Substitutions in a minibinder against a DUF3179 domain

The target was a DUF3179 domain-containing protein from Chloroflexota.

Target sequence: MNLHPDTLVLDKRGSYGRDVYDGYYDNGSTGVIGESNKDRRLPKKELVMGMTVSGFAKAYPFSAISQESVINDHFAGEEVVITFDPTSESGAAFVRRLNGRNLTFEPAPGRAGVALMRDQETGSLWQVLTGQAVEGDLFGERLERLPSHYSFWFAWSDSHPQTELYGDATG

Starting binder: MSEKKELFNEKFEELEEMLENGIPFDEELFQELIKLLDELEFEDDEEYIEYMQAKMEILQSYVDFLYNQ

Co-folded model of the target and the binder:
Amino acid sequence: MNLHPDTLVLDKRGSYGRDVYDGYYDNGSTGVIGESNKDRRLPKKELVMGMTVSGFAKAYPFSAISQESVINDHFAGEEVVITFDPTSESGAAFVRRLNGRNLTFEPAPGRAGVALMRDQETGSLWQVLTGQAVEGDLFGERLERLPSHYSFWFAWSDSHPQTELYGDATG
Amino acid sequence: MSEKKELFNEKFEELEEMLENGIPFDEELFQELIKLLDELEFEDDEEYIEYMQAKMEILQSYVDFLYNQ
């Protein structure tokens, strides 16, 4: 089915949740043919978490972050970690450099409904959605949060034609 | 409009109003919204996009709430 661009624009105009969409997309358009989505690396309606750093853009498909739960990455000169909480279906992004050291995260068993990750360097436990260390040598530390957006792939790729895509080289 | 969609819309407006008025985040309302959303059936792509946009906003508000605790 092809959606008419005018129809989609009307649905997106600042009806609610205005901060993210108003700032992200003045004139969202999917186009009639191919939905304006010329970047075919993902299905157009795939959900992604998008980041911009220093003018560079990268998208992380929710299909990837939900499967991996914790992604250590390097992007635009930053060491980042992308996280996913399966209970709330939410993701977050943080700088994984702390006190001059890069931390490497892996999933850890959750506790009391809270999804956790562990840094391999000290074994400390961290909440995946807040970046807060809640146990171990780094207790009380907090990772710097990176701004990110949840978006459809078609909307993200239209706005950021040069975007990197996590998993692109492998898939 | 289905009964579940009307209920979702009412609760989503409730969430938006609470956020605008600085009312403490209601985690139970969040869970109800996500559960309702999982139960919805959409008639076409336009409707799917509309509700998924609402979902993305709901999820973002939850993450912002947790981070600012």

All structures and binding effects described here came from prediction rather than measurement.

Binding-wise, the E16R and L66Y variant was predicted to be severely impaired. Binder Glu16, in helix 1, had made no steady contact, while Leu66, in helix 3, had rested against target Leu129. The variant could not be placed reliably on the target. Tyrosine may have been too bulky beside that leucine, but the paired changes could not be separated.

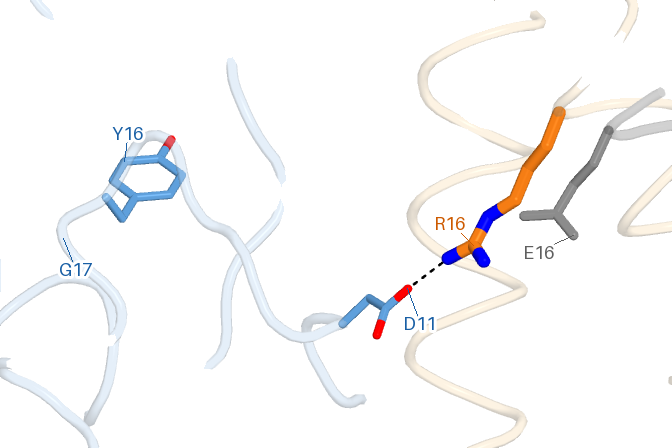
E16R near target Asp11, Tyr16 and Gly17, with the old side chain gray, the new one orange and target residues blue. The close-ups each come from a single predicted structure, whose polar contacts are dashed; the description keeps to bonds found in a majority of the models.

With A54Y and D64H, the modelled binder appeared to bind less tightly. Position 54, in helix 3, made no steady contact as either residue. Binder Asp64 had formed a salt bridge with target Arg145, which histidine only grazed in a shifted pose. Losing that charge pair was a plausible cause.

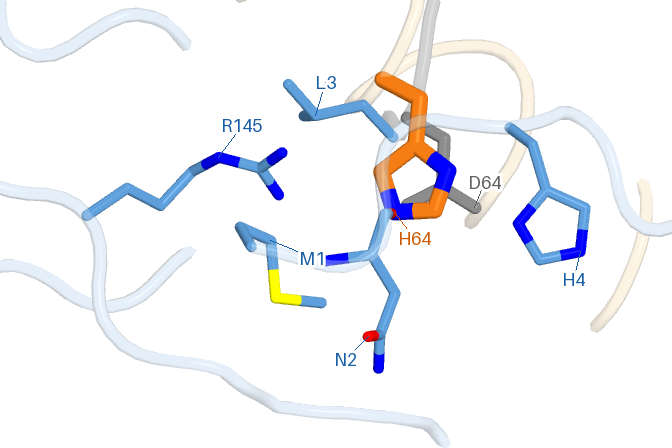
D64H with target Arg145 and the stretch from Met1 to His4.

Following D45R and M56Y, the complex showed greatly impaired predicted binding, with no dependable pose. In helix 3, binder Asp45 had paired with target Lys45, and binder Met56 had nestled among target Leu47, Tyr150, Ser151 and Phe152. Arginine would bring like charges together, and tyrosine might bury a hydroxyl without a partner.

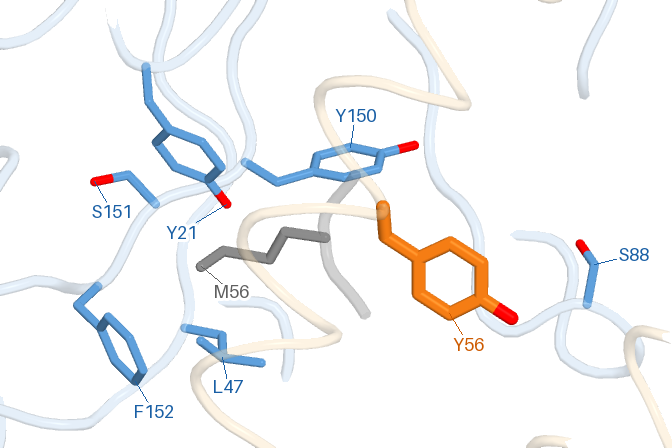
M56Y overlaid on the earlier pose, among target Leu47, Tyr150, Ser151 and Phe152.

Applied to the starting design, M52Q and S61A favored binding in the prediction, and this variant became the incumbent, the design to beat. Binder Met52 had touched target Phe152; as the pose shifted, glutamine kept that contact and also reached target Leu47. Position 61, further along helix 3, had no steady contact before or after, though alanine generally stabilizes helices better than serine. Either effect could have helped.

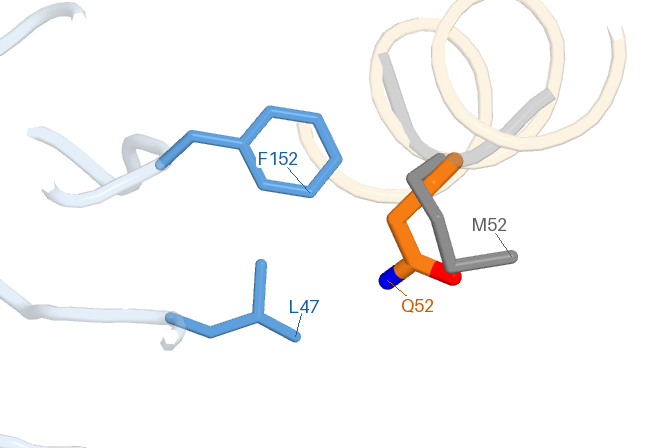
M52Q beside target Leu47 and Phe152.

The Q60E and D64V variant was predicted to bind far more weakly than the incumbent and had no trustworthy pose. Binder Gln60 had hydrogen-bonded to the backbone of target Ser148 and Tyr150 while lying against His149 and Tyr150. Glutamate cannot donate hydrogen bonds as an amide does, and valine cannot replace the salt bridge from binder Asp64 to target Arg145.

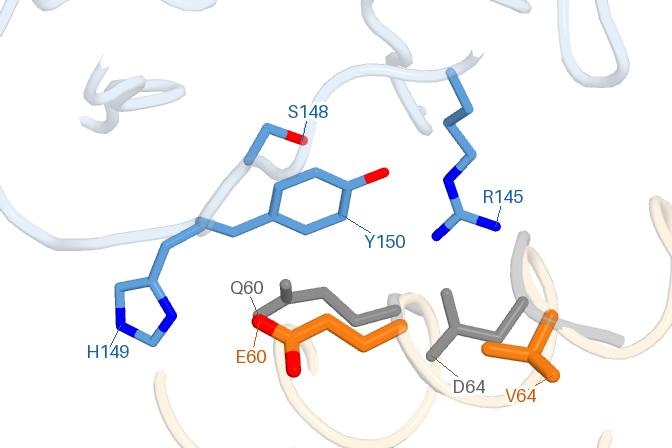
Q60E and D64V overlaid on the earlier pose, near target Arg145, Ser148, His149 and Tyr150.

With I34F and Q53L, the binder was expected to hold the target less tightly. Position 34, in helix 2, stayed without steady contact. In helix 3, Leu53 kept the glutamine's contact with target Phe152 and added target Tyr21, but the pose moved and binder Tyr48 lost target Phe152. A local gain thus came with a loss elsewhere, and neither substitution could be singled out.

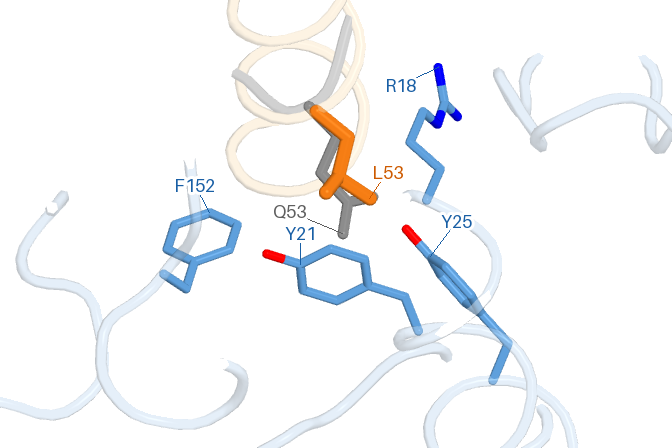
Q53L near target Tyr21, Tyr25 and Phe152, with the old binder overlaid on the new pose.

Following L59F and V63D, predicted binding fell sharply and no reliable arrangement emerged. Binder Leu59 had leaned on target Tyr150, and binder Val63, a helical turn later, on target Leu129. Aspartate would put a charge against a hydrophobic side chain, while phenylalanine may have crowded its site.

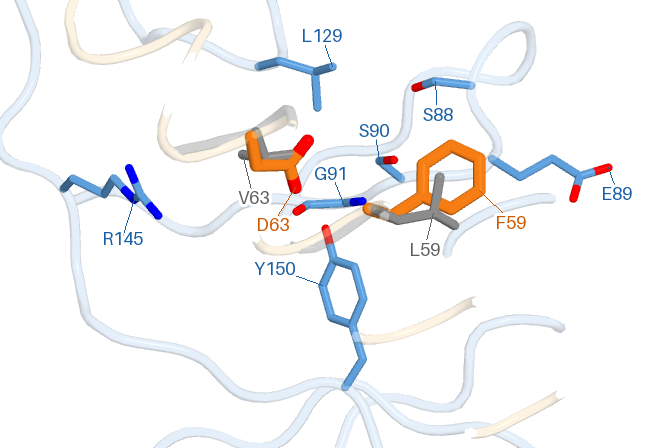
L59F and V63D overlaid on the earlier pose, near target Glu89, Leu129 and Tyr150.

Applied to the incumbent, Q53W, Q60I, Y62H and Y67F strongly disfavored computed binding, leaving the pose uncertain. Binder Gln53 had touched target Phe152, and binder Tyr62 target Ser88. Binder Tyr67 had sat among target Phe94, Thr130, Arg142 and Arg145, hydrogen-bonding to the Arg142 backbone. Removing its hydroxyl and the amide of binder Gln60 may have cost backbone bonds at both sites, although four simultaneous changes obscured the cause.

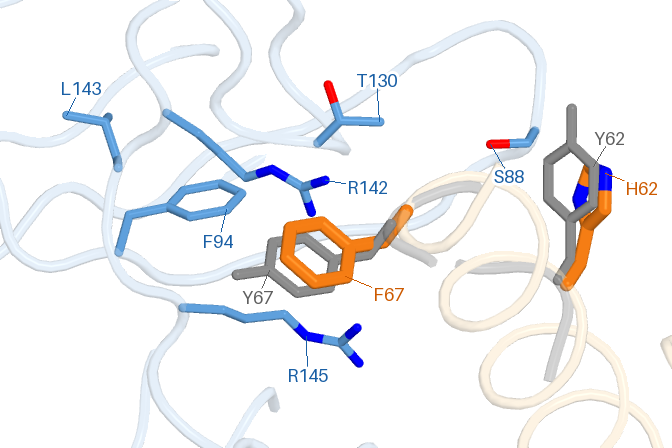
Y62H and Y67F overlaid on the earlier pose, near target Ser88, Phe94, Thr130 and Arg142.

For binding, the L66M and Y67V variant was predicted to be much worse, and it could not be positioned with confidence. Methionine preserved the hydrophobic character of binder Leu66, opposite target Leu129. Valine was the more drastic change, probably too short to span the site between target Phe94 and Arg142 that binder Tyr67 had filled.

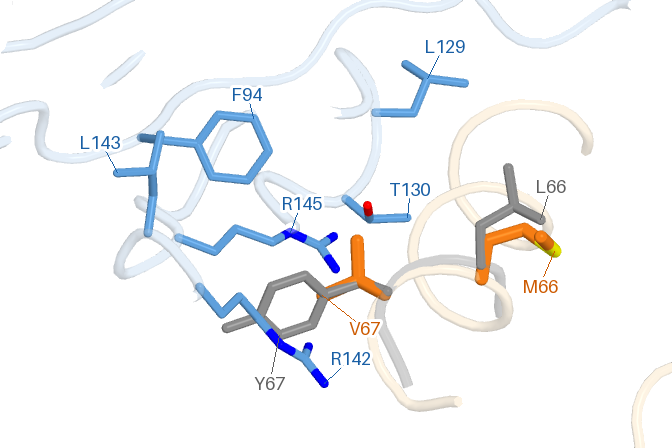
L66M and Y67V overlaid on the earlier pose, near target Phe94, Leu129, Thr130 and Arg142.

With Q53I and Q60V, the modelled binder appeared to bind far less tightly and lacked a credible pose. Binder Gln53 had met target Phe152, and valine could not reproduce the bonds from binder Gln60 to the target backbone. Both new residues also branch close to the main chain, which may have strained helix 3.

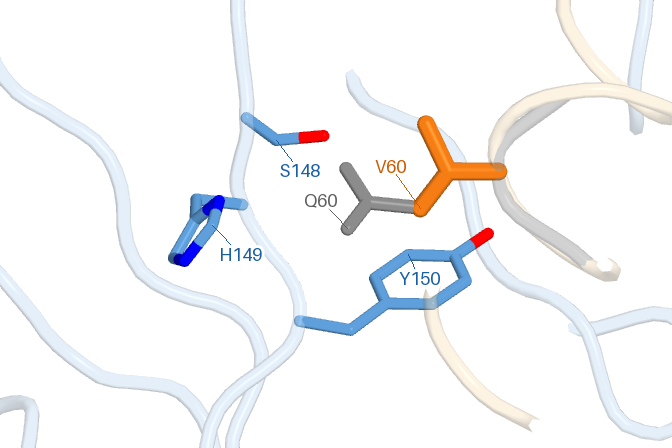
Q60V overlaid on the earlier pose, beside target Ser148, His149 and Tyr150.

Following K55E and D64F, the complex showed a large predicted loss of binding, without a reliable pose. The substitutions removed the binder's half of the salt bridges from Lys55 to target Glu89 and from Asp64 to target Arg145. The new glutamate would also be expected to repel target Glu89.

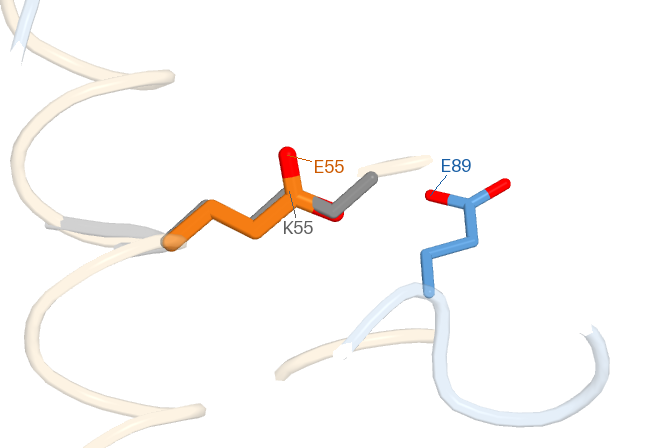
K55E overlaid on the earlier pose, opposite target Glu89.

Applied to the incumbent, E50L and L66K heavily disfavored predicted binding. Binder Glu50, in helix 3, had no steady partner, whereas leucine reached target Leu10, and Lys66 still lay against target Leu129. The pose shifted, bringing binder Phe30 onto target Ser88 and binder Tyr62 onto target Leu129. However, binder Gln53 left target Phe152, and binder Gln60 lost both its packing and its backbone bond with target Tyr150. The new contacts apparently did not make up for these central ones.

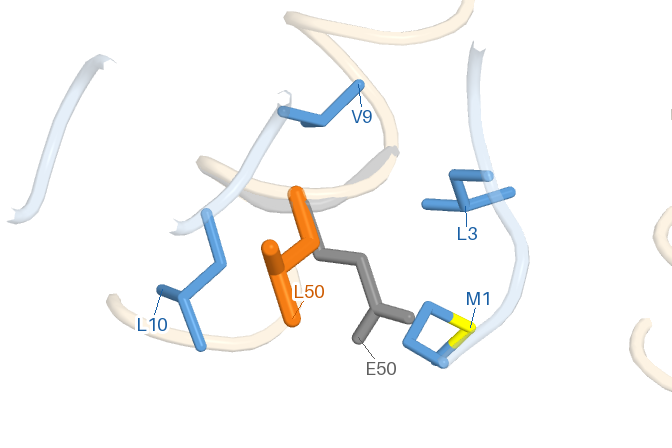
E50L near target Val9 and Leu10, with the old binder overlaid on the new pose.

Binding-wise, the M56F and L59Q variant was predicted to be improved, and it became the incumbent. Binder Phe56 kept the methionine's neighbors, target Leu47, Tyr150, Ser151 and Phe152, offering them a rigid ring without the hydroxyl tried earlier. Binder Gln59 still touched target Tyr150, as leucine had, and added hydrogen bonds to the backbone of target Ser88 and Glu89. In the adjusted pose, binder Phe30 met target Ser88, while binder Gln60 lost its bond to the target Tyr150 backbone. The ring, the new amide or both may have outweighed that loss.

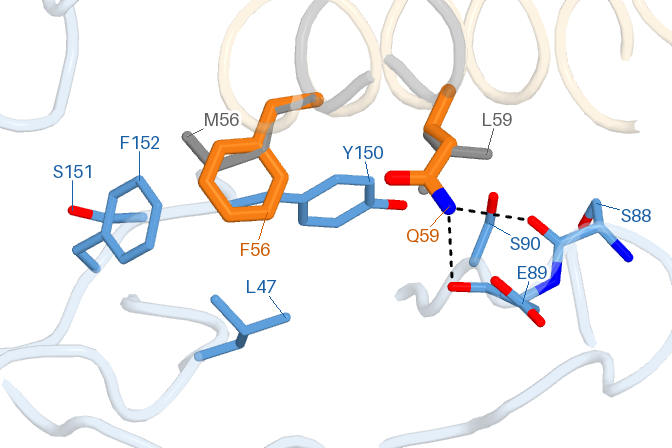
M56F and L59Q near target Ser88, Glu89, Tyr150 and Phe152, with the old binder overlaid on the new pose.

With E16I, D38K, Q53L and A54K, the binder was predicted to bind more tightly, and all four were carried forward. Binder Glu16 had only brushed target Lys12, and neither Ile16 nor Lys54 made steady contact. In helix 2, Lys38 formed a salt bridge with target Glu89, where aspartate had offered a like charge and no steady contact. With another shift in pose, binder Leu53 extended beyond target Phe152 to Tyr21 and Tyr24, an aromatic patch suited to a hydrophobic side chain. Q53L had also appeared in a weaker variant, so its value remained uncertain and may have depended on the accompanying residues.

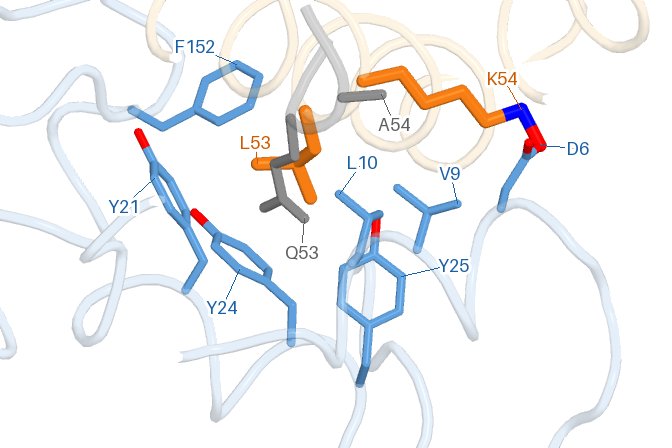
Q53L and A54K near target Tyr21, Tyr24, Tyr25 and Phe152.

Following F12Y and E13D, the complex showed essentially unchanged computed binding, and the incumbent stayed. Neither helix 1 position had made steady contact. The pose moved, but binder Tyr12 merely skimmed target Tyr16 and Gly17, and binder Asp13 found no lasting partner, consistent with conservative changes at the periphery.

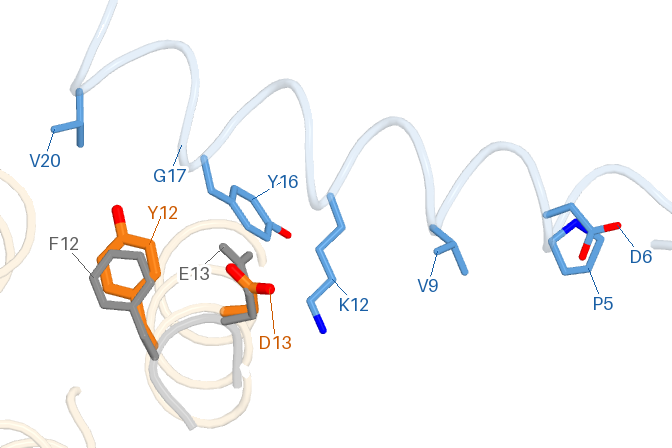
F12Y and E13D near target Lys12, Tyr16 and Gly17.

Applied to the incumbent, Q60L and Y67L disfavored binding in the model, and the pose shifted. Binder Leu60 kept target Tyr150 and reached target Leu8 but gave up the bond to the target Ser148 backbone. Binder Leu67 retained target Thr130 and Arg145 while losing Phe94 and Arg142, including the backbone bond. Hydrophobic contact alone seemed a poor replacement for these polar anchors.

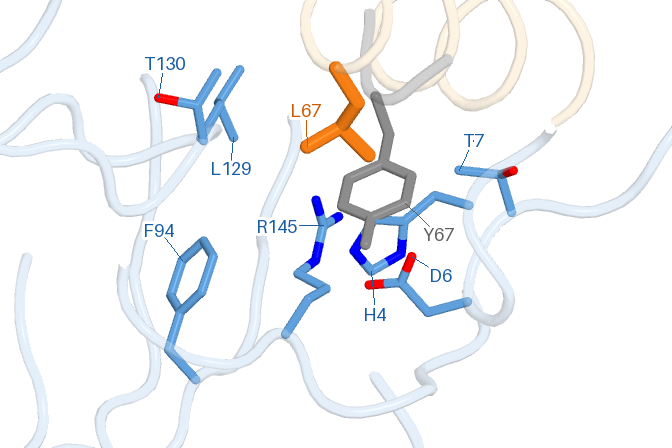
Y67L near target Phe94, Leu129, Thr130 and Arg145.

The L53Y, K55H, A61E and Y62W variant was predicted to bind less well. In its altered pose, binder Tyr53 kept target Phe152 but lost Tyr21 and Tyr24, and binder His55 scarcely reached target Glu89, with which lysine had formed a salt bridge. Binder Glu61 made no steady contact, and Trp62 kept the tyrosine's partners, target Ser88 and Leu129. The losses at 53 and 55 offered the likeliest explanation.

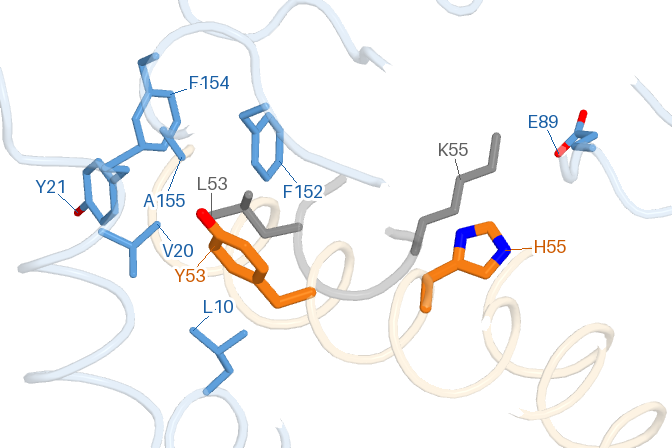
L53Y and K55H near target Tyr21, Glu89 and Phe152.

The best design overall therefore carried E16I, D38K, M52Q, Q53L, A54K, M56F, L59Q and S61A. It was predicted to bind far better than the starting design, with a confidently modelled interface.

Best binder: MSEKKELFNEKFEELIEMLENGIPFDEELFQELIKLLKELEFEDDEEYIEYQLKKFEIQQAYVDFLYNQ

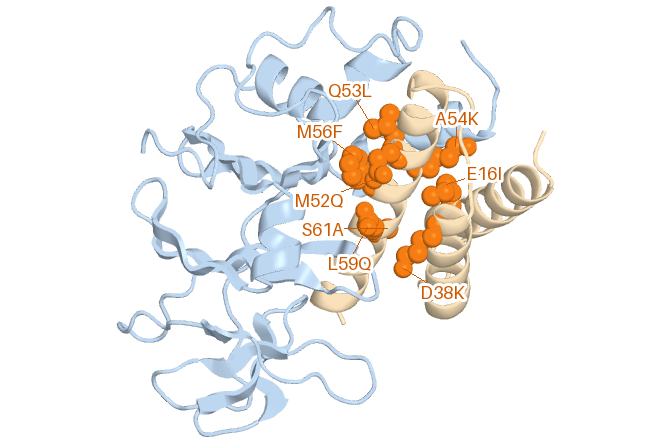
The final complex, with the target pale blue, the binder pale orange and side chains that differ from the start as orange spheres.

The predictions favored an interface carried by binder helix 3, although no substitution was tested alone. Around target Phe152 and Tyr150, they favored binder Tyr48, Ile49, Gln52, Leu53 and Phe56, a mostly hydrophobic cluster. Glutamines at binder positions 59 and 60 supplied hydrogen bonds to the target backbone. Binder Tyr62, Val63 and Leu66 covered target Leu129, and binder Tyr67 provided both a ring and a backbone bond at target Arg142. The favored charges were complementary: binder lysines at 38 and 55 for target Glu89, and binder aspartates at 45 and 64 for target Lys45 and Arg145. The predictions argued against reversing or removing those charges, placing charge against target Leu129, replacing binder Gln60 or Tyr67, and gaining peripheral contacts at the expense of central ones.